The target was FAD assembly factor SdhE from Gammaproteobacteria.

Target sequence: MHSEPETRNSKLRQLRWRCRRGMLELDILLEGFLQHGYEALDGGQRADFERLLALPDQELLEYLLGTRTSTEGSLAHVIACIRNTSVF

Starting binder sequence: PSRRQLRRMMRGPLRYGRNVARRLRDPQFTALYRALGREMRAAINNPDASAAELQRVLDNPKRRMQDMLMHVLKRRAAQQ

A model of the two together, with the target as the first chain:
Amino acid sequence: MHSEPETRNSKLRQLRWRCRRGMLELDILLEGFLQHGYEALDGGQRADFERLLALPDQELLEYLLGTRTSTEGSLAHVIACIRNTSVF
Amino acid sequence: PSRRQLRRMMRGPLRYGRNVARRLRDPQFTALYRALGREMRAAINNPDASAAELQRVLDNPKRRMQDMLMHVLKRRAAQQ
């Protein structure tokens, strides 16, 4: 039916679209993480990343800059991964 | 990793940092990016640099660039 490379490419294209928020701060952080950190996440962590992408821009920005803390441990872990991933 | 592999690995961070500097247009970030780029190029061009020295040069600029990026983004958000 589908191959892993084709399915992964389609998913990555979808994620790139969702990471483009039109806010410079979010675009830089999310695009950098997608390129440099996303592949290291396991399946549950990738699902949590997608939950983060469903948040409103301001709330997501506060999490990623550290001015808001999540009380949900699994979500907090992915936030930390994004904050600590070197985009360079 | 070999010295050749480490040199290839340095190209990505430099290219990405340039793109971020262009988008961000922050003098502090741009100055740091340029300084670290000079340091990395000097290490790449040093025939006596060990793989460990190249790895440290790659890791140190990444950390410093990430720290500066987060600092600048926090400053921008606070001004909104």

All structures and binding changes described here were predicted by computation, and none was measured.

## Design 1: Leu24Met

Leu24Met was examined in the binder's first helix, and predicted binding was essentially unaffected. Methionine lay against target Ile28 as leucine had, which suggests that either hydrophobic side chain could serve here. The starting sequence remained the baseline.

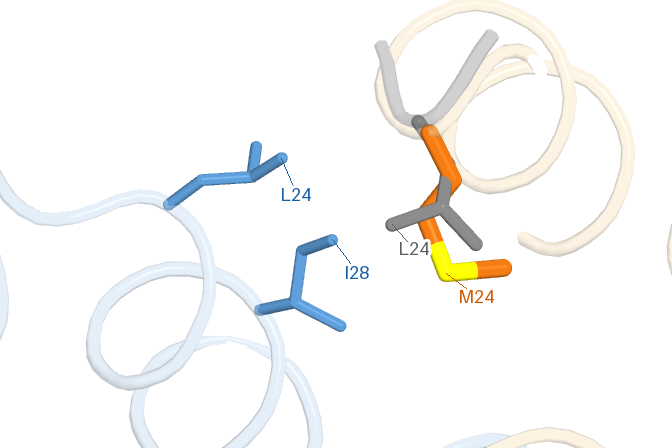
Binder mutation Leu24Met, with the old side chain in gray, the new one in orange, and target Leu24 and Ile28 in blue. Dashes in these pictures mark polar contacts in a single prediction; some don't hold up in repeat predictions, and the text doesn't count them.

## Design 2: Leu73Phe

Leu73Phe, in the third helix, gave a poorer predicted binder than the baseline. Leucine had rested on target Glu25 and Leu29, and phenylalanine also reached Ile28 and Leu65. However, binder Leu69 lost its contact with target Ile28, so the ring may have crowded its neighbor. Leucine was kept.

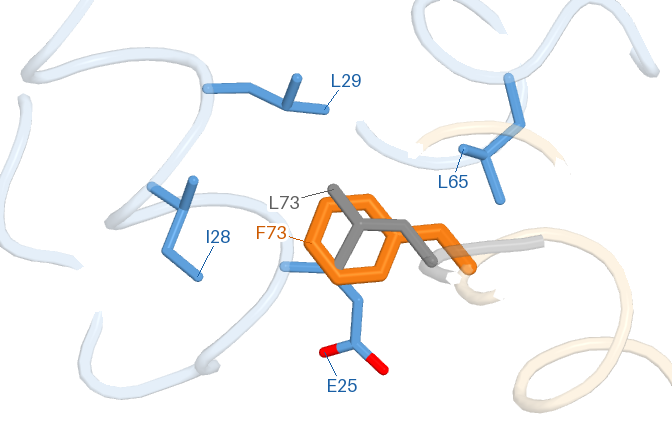
Leu73Phe with target Glu25, Ile28, Leu29 and Leu65.

## Design 3: Pro13Ser

What Pro13Ser did to predicted binding was strengthen it. Proline, in the first helix, had sat against target Phe88, whereas serine only grazed it, so direct contact did not explain the gain. Proline lacks the amide hydrogen used in helical hydrogen bonding, and replacing it may have steadied the helix. This design became the baseline.

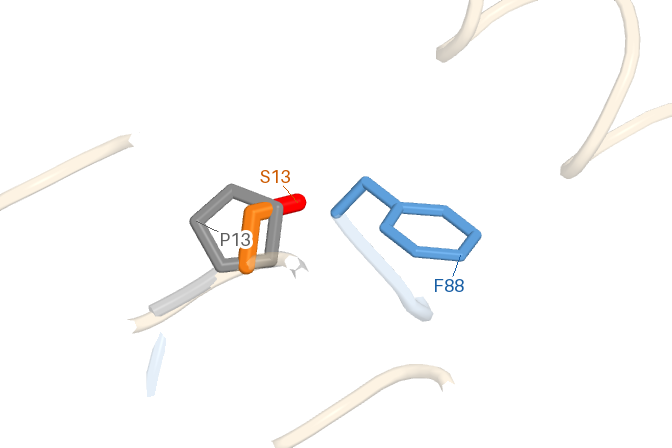
Pro13Ser with target Phe88.

## Design 4: Lys74Arg

With Lys74Arg introduced in the third helix, the computed affinity held steady. Arginine kept the contact with target Leu65 and added a hydrogen bond to its backbone, but still placed a positive charge near target Arg83. The mutation was not kept.

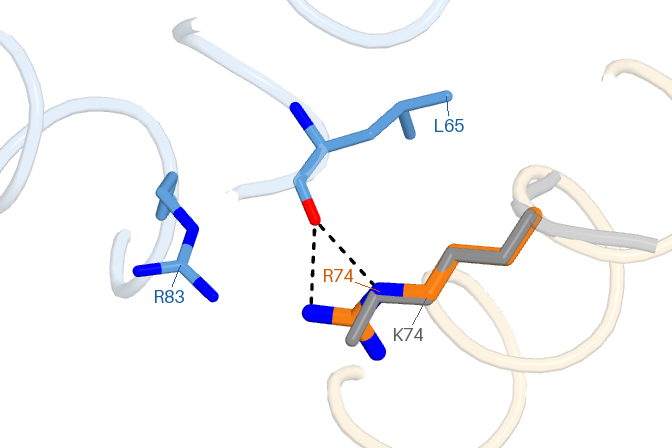
Lys74Arg beside target Leu65 and Arg83.

## Design 5: Lys74Phe

Predicted affinity after Lys74Phe was about the same. Phenylalanine removed the like charge near target Arg83, but traded lysine's packing against target Leu65 for glancing contact with Leu65 and Thr67. These effects may have canceled out, and lysine stayed.

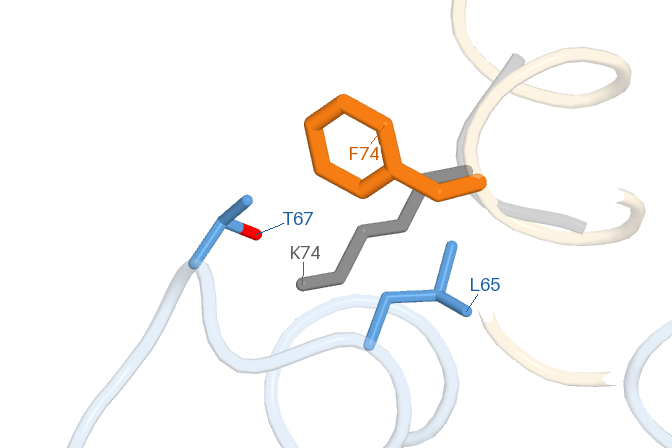
Lys74Phe beside target Leu65 and Thr67.

## Design 6: Asn46Asp

After Asn46Asp, the binder was expected to bind as before. Neither residue at this loop position made lasting contact with the target, which probably explains why the added charge mattered little. Binder Tyr16 lost its hydrogen bond to the backbone of target Gly32 at no evident cost. The baseline stood.

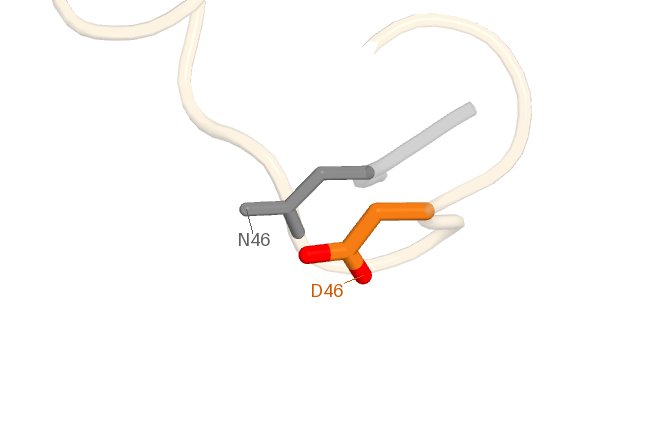
Asn46Asp, with no target residue near enough to be drawn.

## Design 7: Gln66Phe

Gln66Phe was examined in the third helix, and modelled binding was diminished by it. Glutamine had hydrogen-bonded to the backbone of target Arg83 and touched Ser86, while phenylalanine simply leaned on Arg83. The rigid ring may have fitted poorly against this stretch of the target. It was not carried forward.

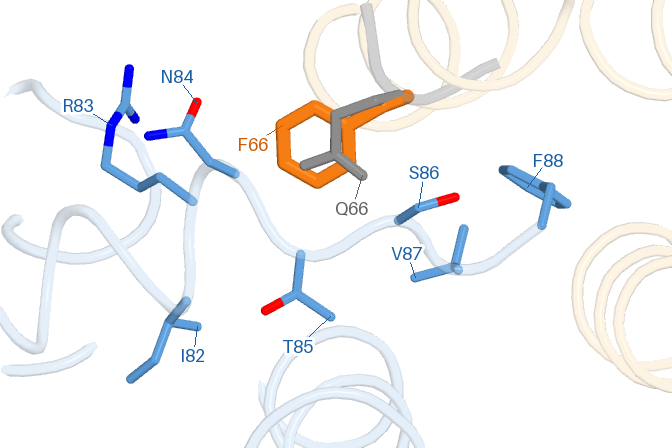
Gln66Phe along target residues Ile82 to Phe88.

## Design 8: Leu24Arg

Leu24Arg in the binder gave a far poorer predicted design than the baseline. Leucine had covered target Ile28, but the arginine variant could not be placed reliably on the target, so its contacts were unknown. A charge on a hydrophobic patch is a plausible cause, given that methionine was tolerated. Leucine was retained.

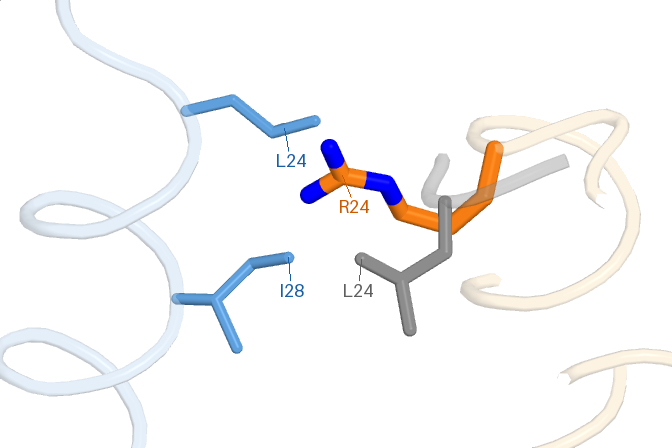
Binder mutation Leu24Arg, laid onto the earlier design's pose, with target Leu24 and Ile28.

## Design 9: Leu69Met

What Leu69Met did to computed binding was leave it much as it was. From the third helix, methionine kept leucine's contacts with target Ile28 and Val87 and also reached Phe88. A flexible hydrophobic chain of similar size apparently fitted without adding an advantage. The baseline was unchanged.

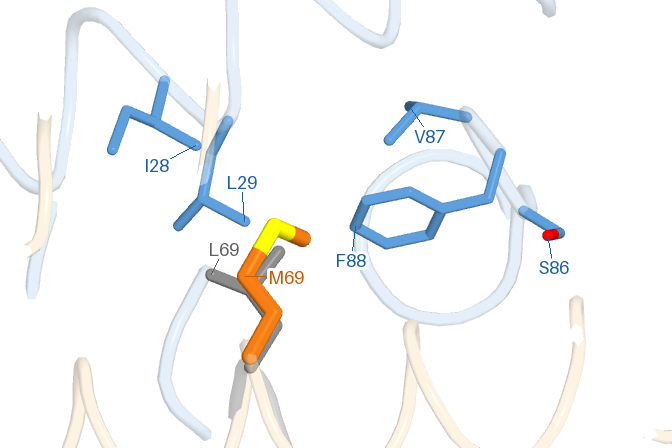
Leu69Met among target Ile28, Leu29, Ser86, Val87 and Phe88.

## Design 10: Met65Ile

With Met65Ile introduced in the third helix, predicted affinity fell sharply. Methionine had pressed against target Phe88, whereas isoleucine made no consistent contact with the target. Being shorter and branched near the backbone, it probably could not reach the ring. Methionine stayed.

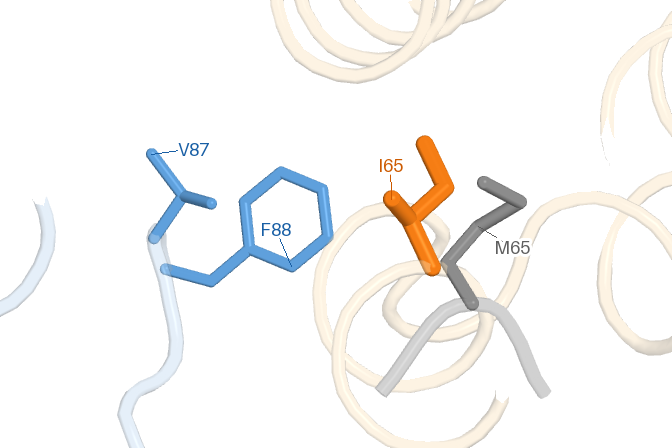
Met65Ile with target Val87 and Phe88.

## Design 11: Leu73Asn

Modelled affinity after Leu73Asn was greatly reduced. Asparagine still met target Glu25 but lost Leu29, and binder Leu24 came away from target Ile28. A small polar amide seems to have been a poor substitute for leucine's hydrophobic surface, and the mutation was dropped.

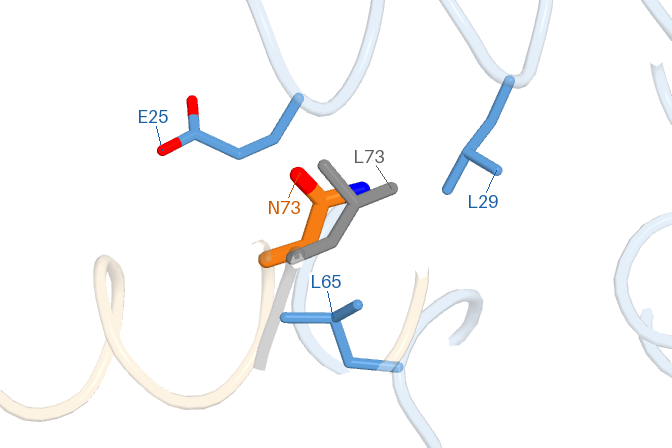
Leu73Asn with target Glu25, Leu29 and Leu65.

## Design 12: Arg23Tyr

After Arg23Tyr, in the first helix, the binder was predicted to bind more loosely. Arginine's salt bridge with target Glu31 gave way to tyrosine packing against target Leu24. The neutral ring apparently could not make up for the lost charge pair, and arginine was kept.

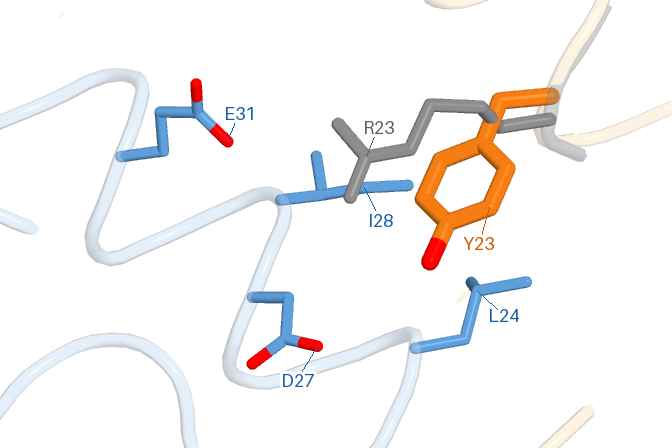
Arg23Tyr near target Leu24, Asp27, Ile28 and Glu31.

## Design 13: Gln66Leu

When Gln66Leu was examined, predicted binding was largely unaffected. Leucine rested on target Asn84, giving up glutamine's contact with Ser86 and its hydrogen bond to the Arg83 backbone. That bond therefore appeared dispensable, which points to size or shape as phenylalanine's problem here. The baseline kept glutamine.

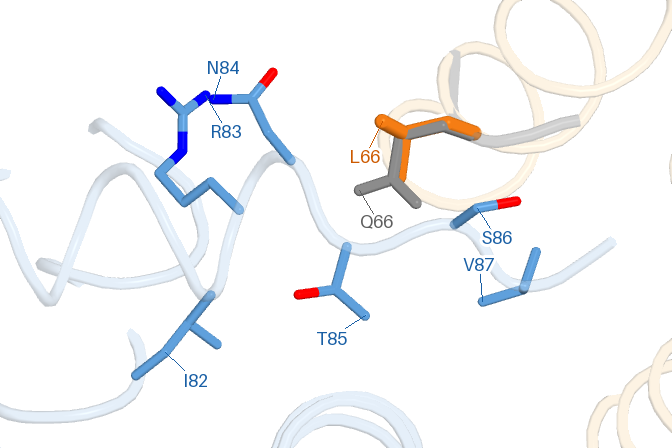
Gln66Leu along target residues Ile82 to Val87.

## Design 14: Leu73Tyr

Leu73Tyr was computed to make a much poorer binder than the baseline. Tyrosine retained target Glu25 and Leu29, reached Leu65 and hydrogen-bonded to the Glu25 backbone. Meanwhile, binder Arg76 lost its salt bridge with target Glu25, and binder Leu24 lost target Ile28. As with phenylalanine, the ring seems to have made its contacts at the expense of other residues. Leucine stayed.

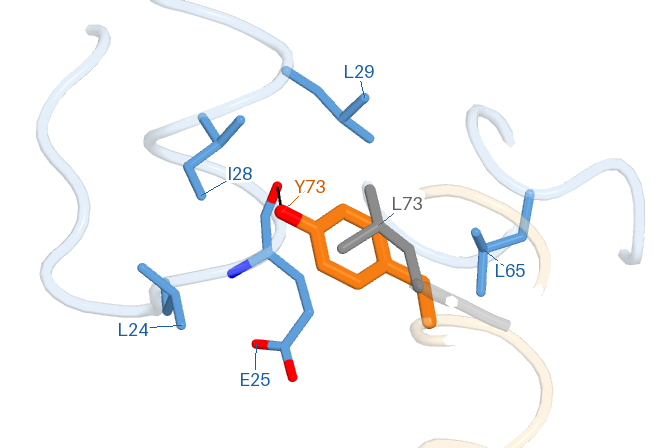
Leu73Tyr among target Leu24, Glu25, Ile28, Leu29 and Leu65.

## Design 15: Lys62Ser

Lys62Ser, in the third helix, left modelled binding about where it was. Lysine had only brushed target Phe88, while serine sat against it and hydrogen-bonded to its backbone. Binder Tyr16, Phe29 and Leu69 also gained contact with that residue, but losses elsewhere, including binder Leu69 against target Val87, may have offset this. Serine was not adopted.

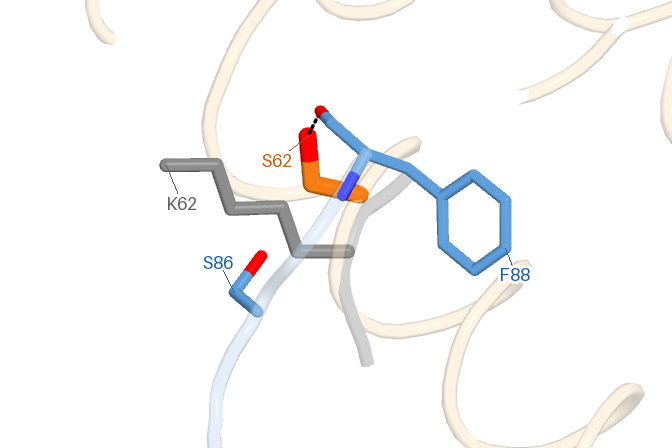
Lys62Ser with target Ser86 and Phe88.

## Design 16: Gln80Asn

With Gln80Asn introduced, predicted affinity held steady. Both amides, at the binder's C-terminus, made only marginal contact with target Glu25, so shortening the side chain probably had little to disturb. The baseline stood.

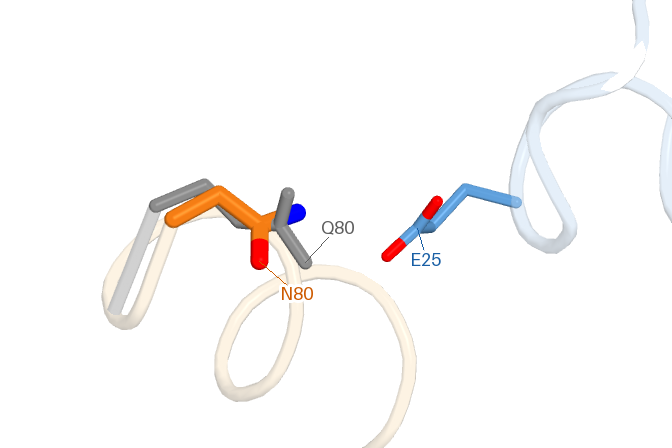
Gln80Asn near target Glu25.

## Design 17: Arg76Tyr

Computed affinity after Arg76Tyr, in the third helix, was reduced. Tyrosine lay against target Leu24 and Glu25 but could not reproduce arginine's salt bridge with Glu25. As at binder position 23, a complementary charge seemed worth more than aromatic packing. Arginine was retained.

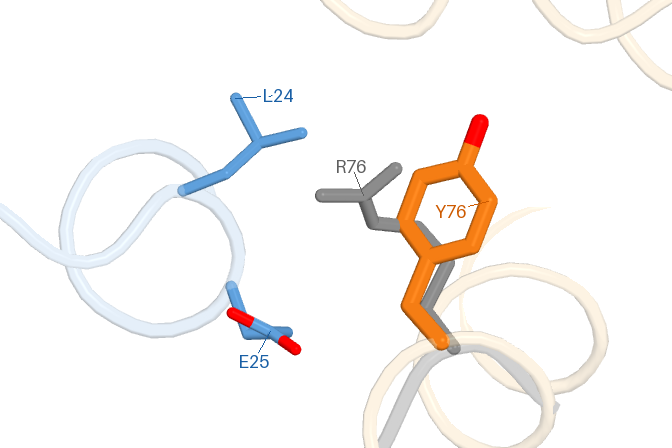
Arg76Tyr with target Leu24 and Glu25.

## Design 18: Pro61Phe

After Pro61Phe, in the third helix, the binder was predicted to bind tighter. Proline had made no lasting target contact, and phenylalanine only skimmed target Phe88. Binder Tyr16 and Val20 gained contact with that residue and binder Arg23 with target Leu24, while some other contacts lapsed. The benefit may have been indirect, arising from a more regular helix or from repacking around target Phe88. The mutation joined Pro13Ser in the baseline.

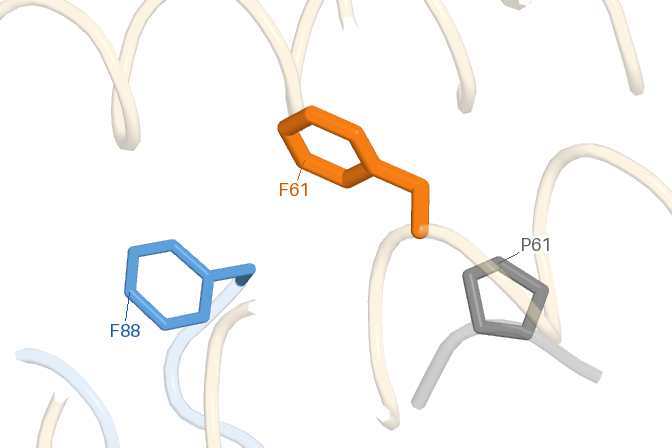
Pro61Phe with target Phe88.

## Design 19: Leu69Trp

Leu69Trp was examined, and predicted binding was greatly diminished by it. Tryptophan kept leucine's contacts with target Ile28 and Phe88 and added Leu29 and Val87. However, binder Ser13 and Tyr16 lost their hydrogen bonds to the target backbone at Phe88 and Ile28, respectively, and binder Arg23 lost its salt bridge with target Glu31. The bulky indole may have displaced the first helix. It was not kept.

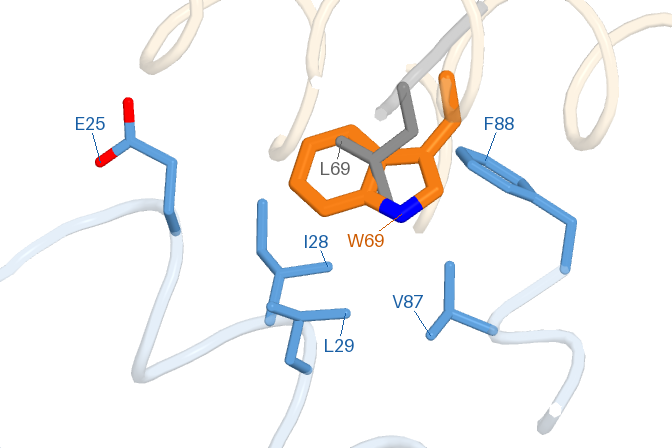
Leu69Trp among target Glu25, Ile28, Leu29, Val87 and Phe88.

## Overall result

The best design carried Pro13Ser and Pro61Phe. It was predicted to bind far better than the starting sequence, and its interface was modelled with confidence.

Final binder sequence: PSRRQLRRMMRGSLRYGRNVARRLRDPQFTALYRALGREMRAAINNPDASAAELQRVLDNFKRRMQDMLMHVLKRRAAQQ

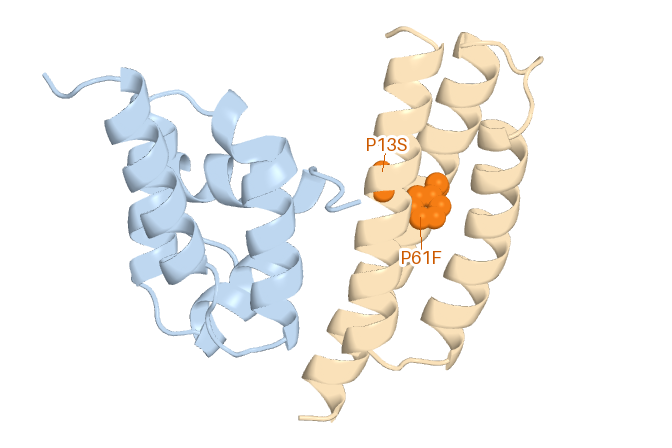
The whole final complex, with the target in pale blue, the binder in pale orange, and the side chains from Pro13Ser and Pro61Phe as orange spheres.

## What the predictions favored

The predictions favored a hydrophobic face, built from the binder's first and third helices, over target Ile28, Leu29 and Phe88. In the final model, binder Tyr16, Val20 and Leu69 engaged both Ile28 and Phe88 of the target. Binder position 65 did best with methionine's reach and position 73 with leucine, while positions 24 and 69 accepted either residue.

Around this face, the predictions favored arginine at binder positions 23 and 76, paired with target Glu31 and Glu25. They also preferred serine at 13 and phenylalanine at 61 to helical prolines, and binder Ser13 hydrogen-bonded to the target Phe88 backbone in the final model. Binder positions 46, 62, 74 and 80 tolerated the mutations tried.

The binder changes to avoid, by these predictions, were charged or polar residues at 24 and 73 such as arginine and asparagine, isoleucine at 65, loss of either salt bridge, and aromatic rings at 66, 69 or 73, even where a ring touched more of the target.